Mutations in an antibody Fv directed at a VapC family PIN domain ribonuclease

Target sequence: MGGRGVVRRQFVDSSFYYALAKEEDPNHQIAAAAAAHKDVMFCTSRYVLAETMSLLTKRASKRTALKIANDVILSVETCLLDVTTTDFVDAWHLFAQYPDWDFDLIDAISFALMHREGIERALTFDYHFEQMGFTALPG

Starting Fv sequence: VH: EVQLVESGGGLVQPGGSLRLSCAASGFTVSIIVMHWVRQAPGKGLEWVARINVVFGQTRYADSVKGRFTISADTSKNTAYLQMNSLRAEDTAVYYCSRLITEGDSLDSVWGQGTLVTVSS VL: DIQMTQSPSSLSASVGDRVTITCRASQDVEYNVAWYQQKPGKAPKLLIYSVTNLASGVPSRFSGSRSGTDFTLTISSLQPEDFATYYCQQKDGATWTFGQGTKVEIK

This is the structural model for those sequences.
Amino acid sequence: MGGRGVVRRQFVDSSFYYALAKEEDPNHQIAAAAAAHKDVMFCTSRYVLAETMSLLTKRASKRTALKIANDVILSVETCLLDVTTTDFVDAWHLFAQYPDWDFDLIDAISFALMHREGIERALTFDYHFEQMGFTALPG
Amino acid sequence: EVQLVESGGGLVQPGGSLRLSCAASGFTVSIIVMHWVRQAPGKGLEWVARINVVFGQTRYADSVKGRFTISADTSKNTAYLQMNSLRAEDTAVYYCSRLITEGDSLDSVWGQGTLVTVSS
Amino acid sequence: DIQMTQSPSSLSASVGDRVTITCRASQDVEYNVAWYQQKPGKAPKLLIYSVTNLASGVPSRFSGSRSGTDFTLTISSLQPEDFATYYCQQKDGATWTFGQGTKVEIK
């Protein structure tokens, strides 16, 4: 079974990067342990990068934001997935069609991207990933 | 309080068909993912099927593939399980279930179950 | 199908005891494991999702852990309301499966 022996891809959400970057975050230790796992290919998007940079610049410092970006998100070991025009349109429709759910547009872009890429696992502390049918890790 | 209510169970002969419904009552958000889980009398839980209406994905247990079809009507916030070619081993209480949010964590909502009996 | 082998099938314990229930997956399922509690005559209730996350309203005496393909539910100090049957569930791959259940009886 080729898929079972292949390195599993996991999509990394901004809530995970935020917790990883801030030592005082309640989820920091759990995030750090999960980031050390070696049999996983971590993937993300430029939209998650932008959101992470905005959050950390506002709530911590630009130095903290640049550190996580340079050391983790933009490292050669991170798979930076392109968000296509189709992904963005699909995300917009999802965002607009479910006004009674409170996931944001960045979340919707991640959901559309994960679906197209066939990525079922997300490193996140955002419950919307599980509710959208993905597996939320680390747990 | 959100409640799920299953209906459509009953007695049916082998080879027959039934359609189960799972409707939400009370306040709830729109269906994205819904499951069917069954439990034979005196036995454990068996997952049956899952639908994701956002991505149009369905998944089935091997024991029911080709015989059961899960669907949803999002305008009615209702899921369905069409069961064809029923067998004695399909006899069970059928539950529907979905996740909801409670603050910063998840909970599950389950119905009371509907009994399906397949007997000649 | 991925099988979940749950043990023990039943156990008896006193209030205050530490209770441990295990599941072994037939292949690597990573963190795609949940635990449910079912009381007689009731529908199952989610206790833990993604191995370690407590569902809403679940007391902190419940915890979950993973070692490879072995998954553990722990009740640190058993309470009278914990009398129930417990099921693990894997959610990796095309099909999902439950363990056969563990009935916990209070002495």

The target is a VapC toxin from the Terrabacteria group. In the starting complex, VH lies against target Tyr98, Asp100 and Trp101, a largely hydrophobic patch of Phe111, His115, Met132 and Phe134, and the helix bearing Tyr127 and Gln131. VL meets Arg8, Arg121 and the C-terminal stretch from Thr135 to Gly139. Antibody residues are marked VH or VL and numbered sequentially along each chain; unmarked residues are the target's. All structures and effects on binding are model predictions, untested by assay.

1. With VH I32L and VH D104S, predicted binding is unchanged from the starting Fv, which remains the running best. VH Leu32 packs against Tyr98, Trp101 and Met132 just as its isomer did, and VH position 104 only grazes Tyr127 as either aspartate or serine.

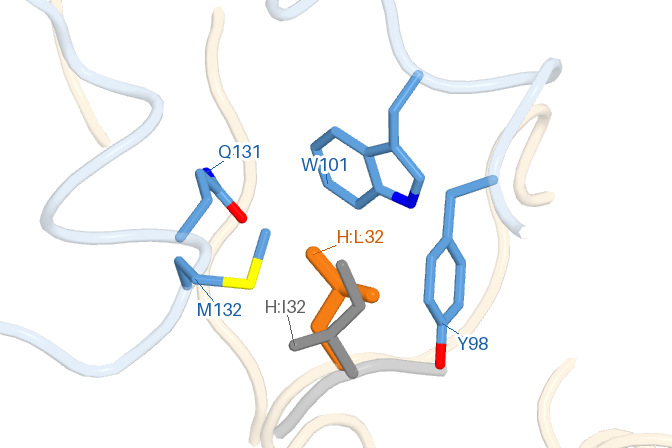
VH I32L near Tyr98, Trp101, Gln131 and Met132, with the old side chain gray, the new one orange and target residues blue. These views use one predicted model apiece and draw its polar contacts as dashes; the text counts only contacts that most of the models share.

2. VH S30L with VL D92W sharply decreases predicted affinity, and no reliable complex is modelled. Leucine lacks the hydroxyl with which VH Ser30 hydrogen-bonds to Asp100, and tryptophan cannot keep the salt bridges from VL Asp92 to Arg8 and Arg121. Either mutation could be responsible.

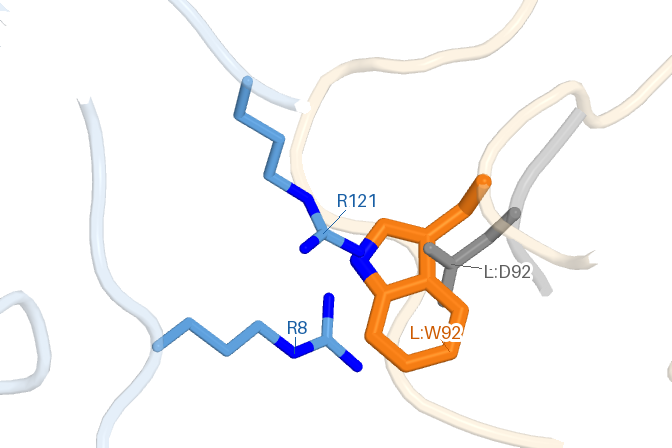
VL D92W, laid onto the earlier pose, beside Arg8 and Arg121.

3. The VL D92Y mutant is predicted to bind more tightly and becomes the running best. In place of the salt bridges, tyrosine hydrogen-bonds to Arg8, makes a backbone hydrogen bond with Arg121, and packs against Arg121 and Leu137. An aromatic ring can cover both arginine and leucine side chains, which plausibly explains the gain, although contacts also shift elsewhere.

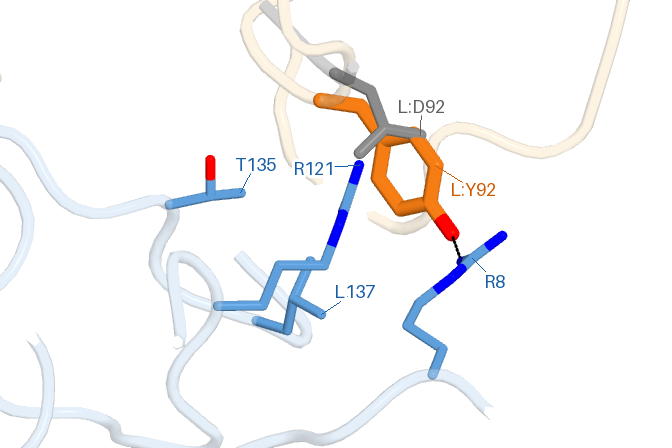
VL D92Y with Arg8, Arg121, Thr135 and Leu137, the old binder laid onto the new pose.

4. VH I31A greatly reduces predicted binding, leaving the Fv without a well-defined position on the target. VH Ile31 only brushes Tyr98, so its contacts do not explain the loss. It may instead support the shape of CDR-H1.

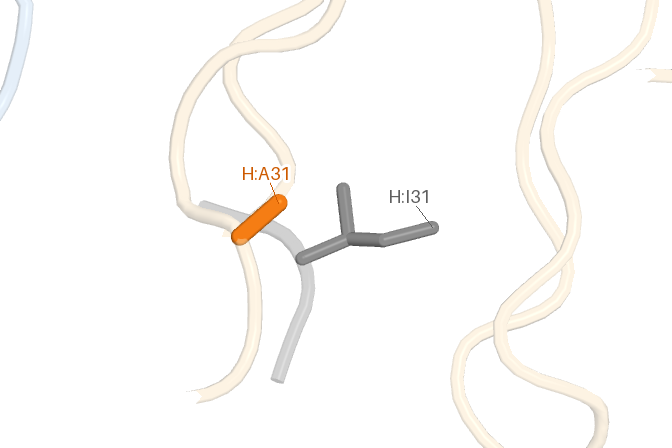
VH I31A, with no target residue close enough to be drawn.

5. For VH T28V with VH F55S, predicted affinity decreases steeply and the docking becomes uncertain. VH Thr28 hardly reaches Asp100, whereas VH Phe55 rests on Phe111, His115, Met132 and Phe134. A small, polar serine could not cover that patch, making it the likelier cause, though it is not tested alone.

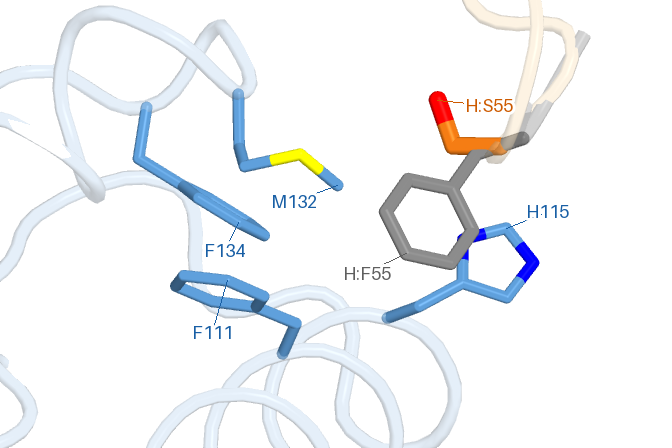
VH F55S with Phe111, His115, Met132 and Phe134.

6. VH S108R and VL E30Y together improve predicted binding, and both are carried forward. In the running best, VL Glu30 only packed against Pro138; tyrosine adds packing on His37 and Leu137 and a hydrogen bond to His37. VH position 108 has no lasting target contact before or after. The contacts therefore point to the tyrosine, without excluding a contribution from the arginine.

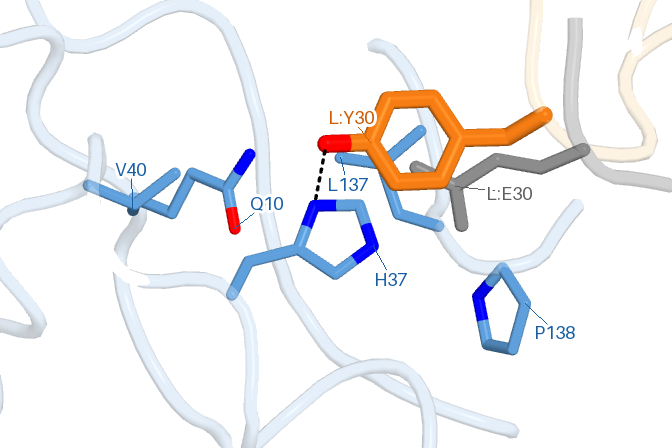
VL E30Y among Gln10, His37, Val40, Leu137 and Pro138.

7. On adding VH V29E and VH G103R, predicted affinity increases, giving a new running best. VH Glu29 keeps the valine's packing on Trp101 but loses that on Asp100, and VH Arg103, like the glycine, makes no persistent contact. Neighboring VH Asp104 gains a backbone hydrogen bond with Tyr127. CDR-H3 may have adjusted, but the mutated side chains offer no clear explanation.

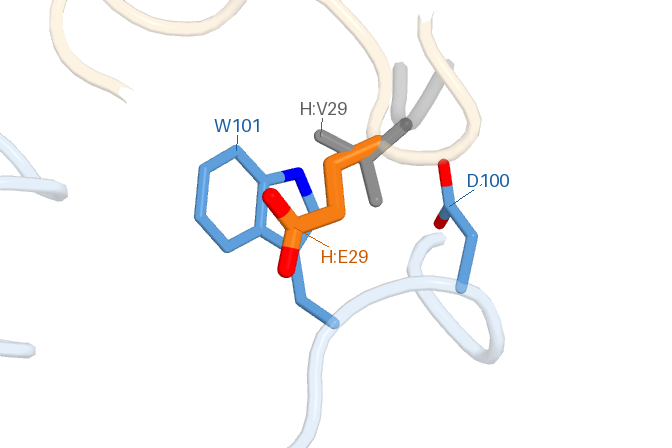
VH V29E beside Asp100 and Trp101.

8. VH L99I with VL Y31L leaves predicted binding essentially unchanged, and neither is kept. VH position 99 still packs against Glu130 and Gln131. VL Leu31 preserves the tyrosine's packing on Ile30 and Pro138 and its main-chain hydrogen bond with Pro138, and also reaches Gly139. An aromatic ring seems unnecessary here.

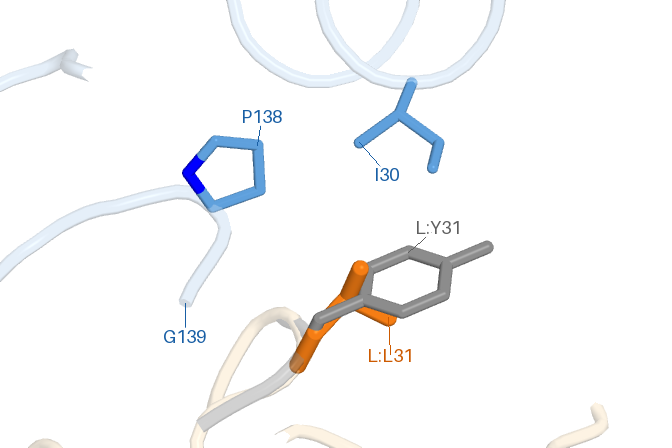
VL Y31L with Ile30, Pro138 and Gly139.

9. The mutant carrying VH V33W and VH F55H is predicted to bind far more weakly, with no dependable binding mode. VH Val33 sits at the edge of contact with Gln131, Met132 and Gly133, where tryptophan may not fit. Histidine keeps a ring at VH position 55 but is more polar than the phenylalanine that covered the hydrophobic patch. The two effects cannot be separated.

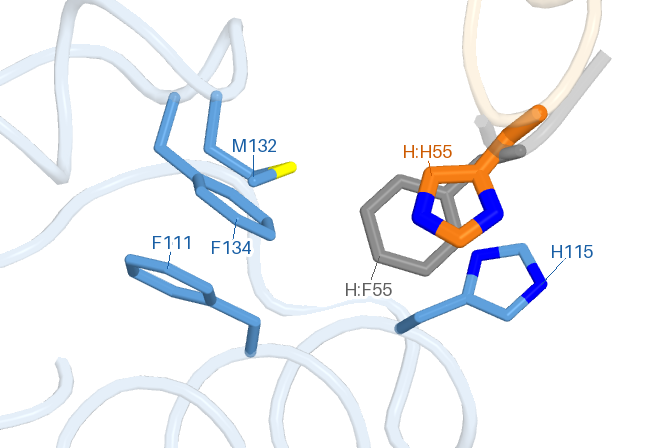
VH F55H, laid onto the earlier pose, with Phe111, His115, Met132 and Phe134.

10. The reversion VL Y92D decreases predicted affinity. Aspartate regains a salt bridge to Arg121 but gives up the backbone hydrogen bond with that residue and the packing on Arg121 and Leu137. In agreement with mutant 3, covering this surface appears to be worth more than pairing with its charge.

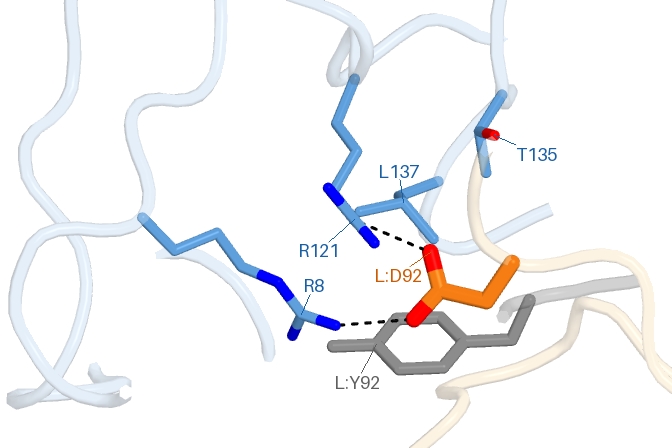
VL Y92D with Arg8, Arg121, Thr135 and Leu137.

11. With VL K91S and VL Y92F, predicted binding stays about level, and the running best stands. Phenylalanine retains the packing on Arg121 and Leu137, though the backbone hydrogen bond is lost. VL Ser91 forfeits the lysine's salt bridge to Glu130 and merely skims Thr135. Unless the mutations offset each other, neither that bridge nor the tyrosine hydroxyl is essential.

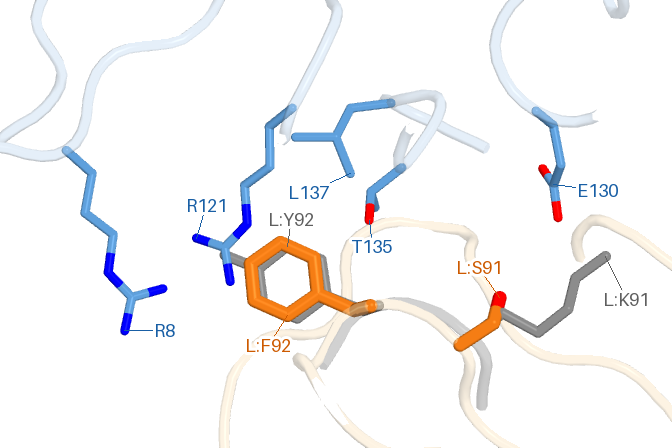
VL Y92F and VL K91S with Arg8, Arg121, Glu130, Thr135 and Leu137.

12. VH S30P has no appreciable effect on predicted affinity and is not retained. The serine's hydrogen bonds with Asp100 and Trp101 give way to proline packing on Tyr98 and Trp101, while VH Glu29 leaves Trp101 and hydrogen-bonds to Gln131. The exchange seems even, so lost serine bonds alone are unlikely to explain mutant 2.

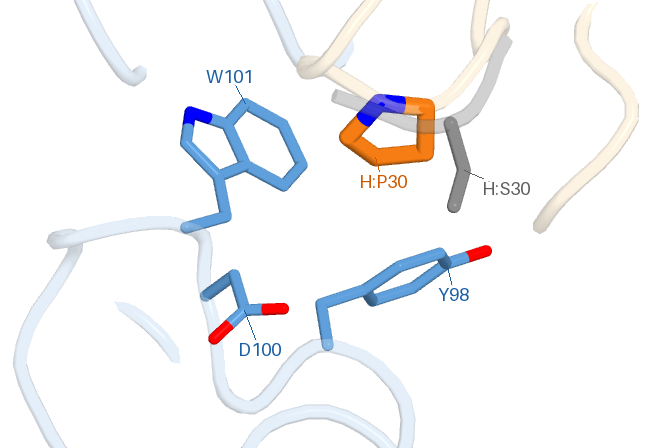
VH S30P beside Tyr98, Asp100 and Trp101.

13. When VH E29S is paired with VL Y30D, predicted binding is reduced. VH Ser29 still packs against Trp101. VL Asp30 keeps Leu137 and Pro138 but loses the tyrosine's packing on Ala34 and His37 and its hydrogen bond to His37. The shorter reach is a plausible cause, although the serine may contribute.

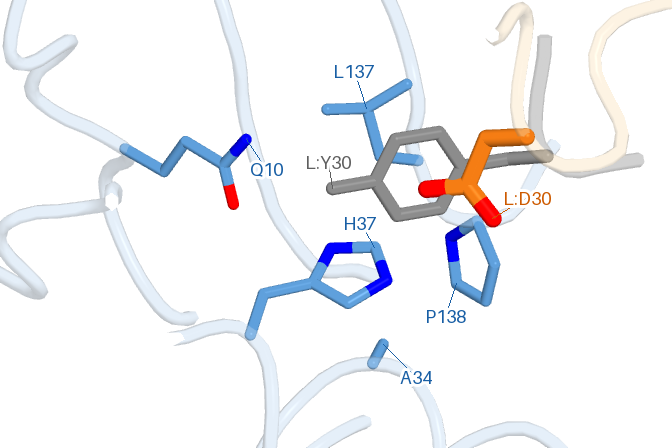
VL Y30D with Gln10, Ala34, His37, Leu137 and Pro138.

14. VH E29F with VL Y92E yields a mutant predicted to bind more weakly. VH Phe29 fails to hold the contact with Trp101, and adjacent VH Ser30 loses its hydrogen bonds with Asp100 and Trp101. VL Glu92 forms salt bridges with Arg8 and Arg121 but no longer packs on Arg121 or Leu137. This echoes the aspartate result, though either mutation may account for the decrease.

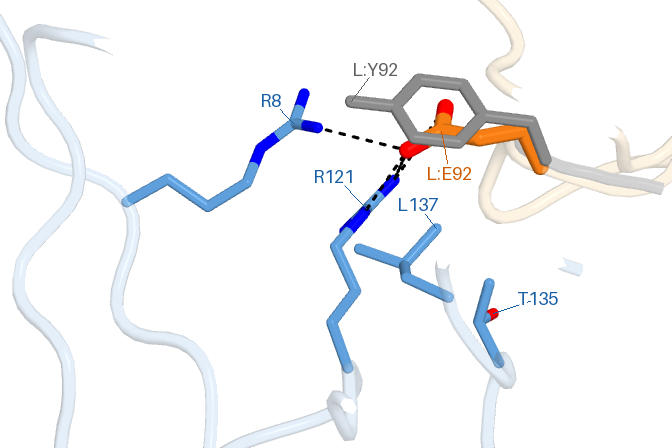
VL Y92E with Arg8, Arg121, Thr135 and Leu137.

15. VH T101A and VL G93D increase predicted affinity, and this mutant becomes the running best. VH Ala101 stays against Tyr127 while dropping the threonine's hydrogen bond to Gln131. VL Asp93, like the glycine, scarcely contacts Arg121. Nearby, VL Lys91 gains packing on Glu130 and VL Tyr92 a backbone hydrogen bond with Thr135. The benefit may thus be indirect, and cannot be assigned to either mutation.

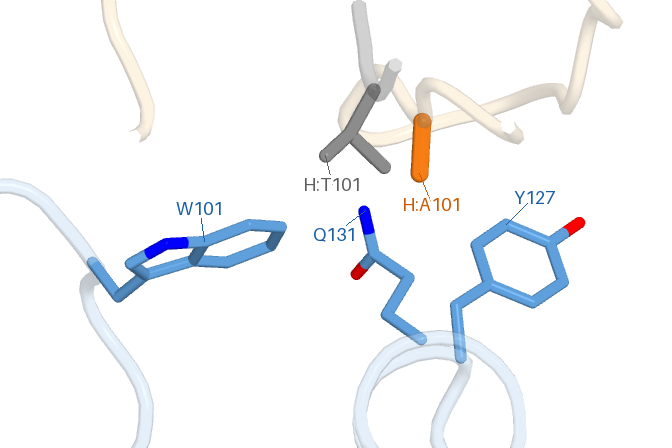
VH T101A near Trp101, Tyr127 and Gln131.

16. With VL N32H and VL Y49L, predicted affinity decreases markedly. VL His32 keeps the asparagine's hydrogen bond to the Ala136 backbone and adds packing from Thr135 to Leu137. However, leucine at VL framework position 49 loses the tyrosine's hydrogen bond to Tyr127, and VL Tyr30 loses its hydrogen bonds to Gln10 and His37 and its packing on Pro138. The bulkier histidine may displace CDR-L1, the missing tyrosine may matter, or both.

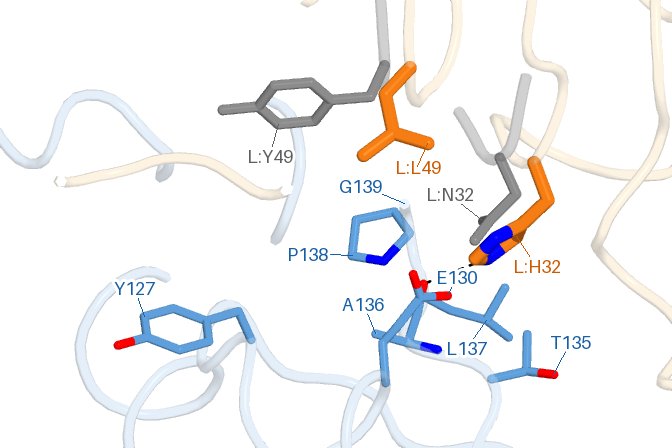
VL N32H and VL Y49L with Tyr127, Glu130 and the stretch from Thr135 to Gly139.

Mutant 15 is the best overall and is predicted to bind far more tightly than the starting Fv. It carries VH V29E, T101A, G103R and S108R, and VL E30Y, D92Y and G93D.

Final Fv sequence: VH: EVQLVESGGGLVQPGGSLRLSCAASGFTESIIVMHWVRQAPGKGLEWVARINVVFGQTRYADSVKGRFTISADTSKNTAYLQMNSLRAEDTAVYYCSRLIAERDSLDRVWGQGTLVTVSS VL: DIQMTQSPSSLSASVGDRVTITCRASQDVYYNVAWYQQKPGKAPKLLIYSVTNLASGVPSRFSGSRSGTDFTLTISSLQPEDFATYYCQQKYDATWTFGQGTKVEIK

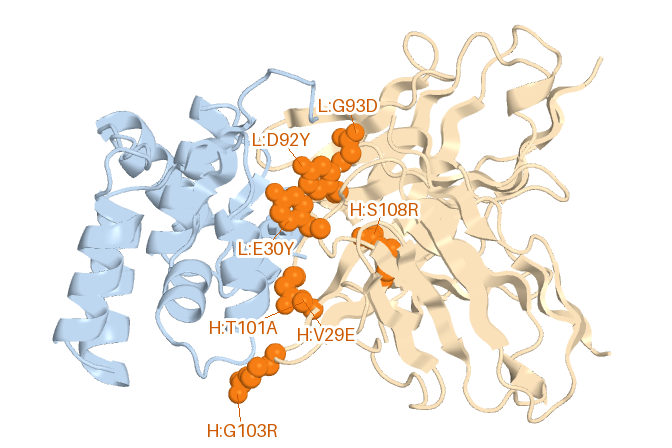
The final complex, with the target pale blue, the Fv pale orange and side chains that differ from the start as orange spheres.

The predictions most clearly favor tyrosine over an acidic residue at VL 92, where a ring covers Arg121 and Leu137; phenylalanine also appears acceptable. With less direct evidence, they favor tyrosine at VL 30, reaching His37, Leu137 and Pro138, and phenylalanine at VH 55, on the patch around Phe111 and Met132. VH Ile31 is best kept despite its slight contact. There is more latitude at VH 30 (serine or proline), VH 32 and VH 99 (isoleucine or leucine), and VL 31 (tyrosine or leucine).

The predictions disfavor trading ring packing for salt bridges to Arg8 and Arg121. They also advise caution, on the evidence of double mutants only, with polar residues at VH 55, added bulk at VH 33 or VL 32, leucine at VH 30, tryptophan at VL 92, and removal of VL Tyr49.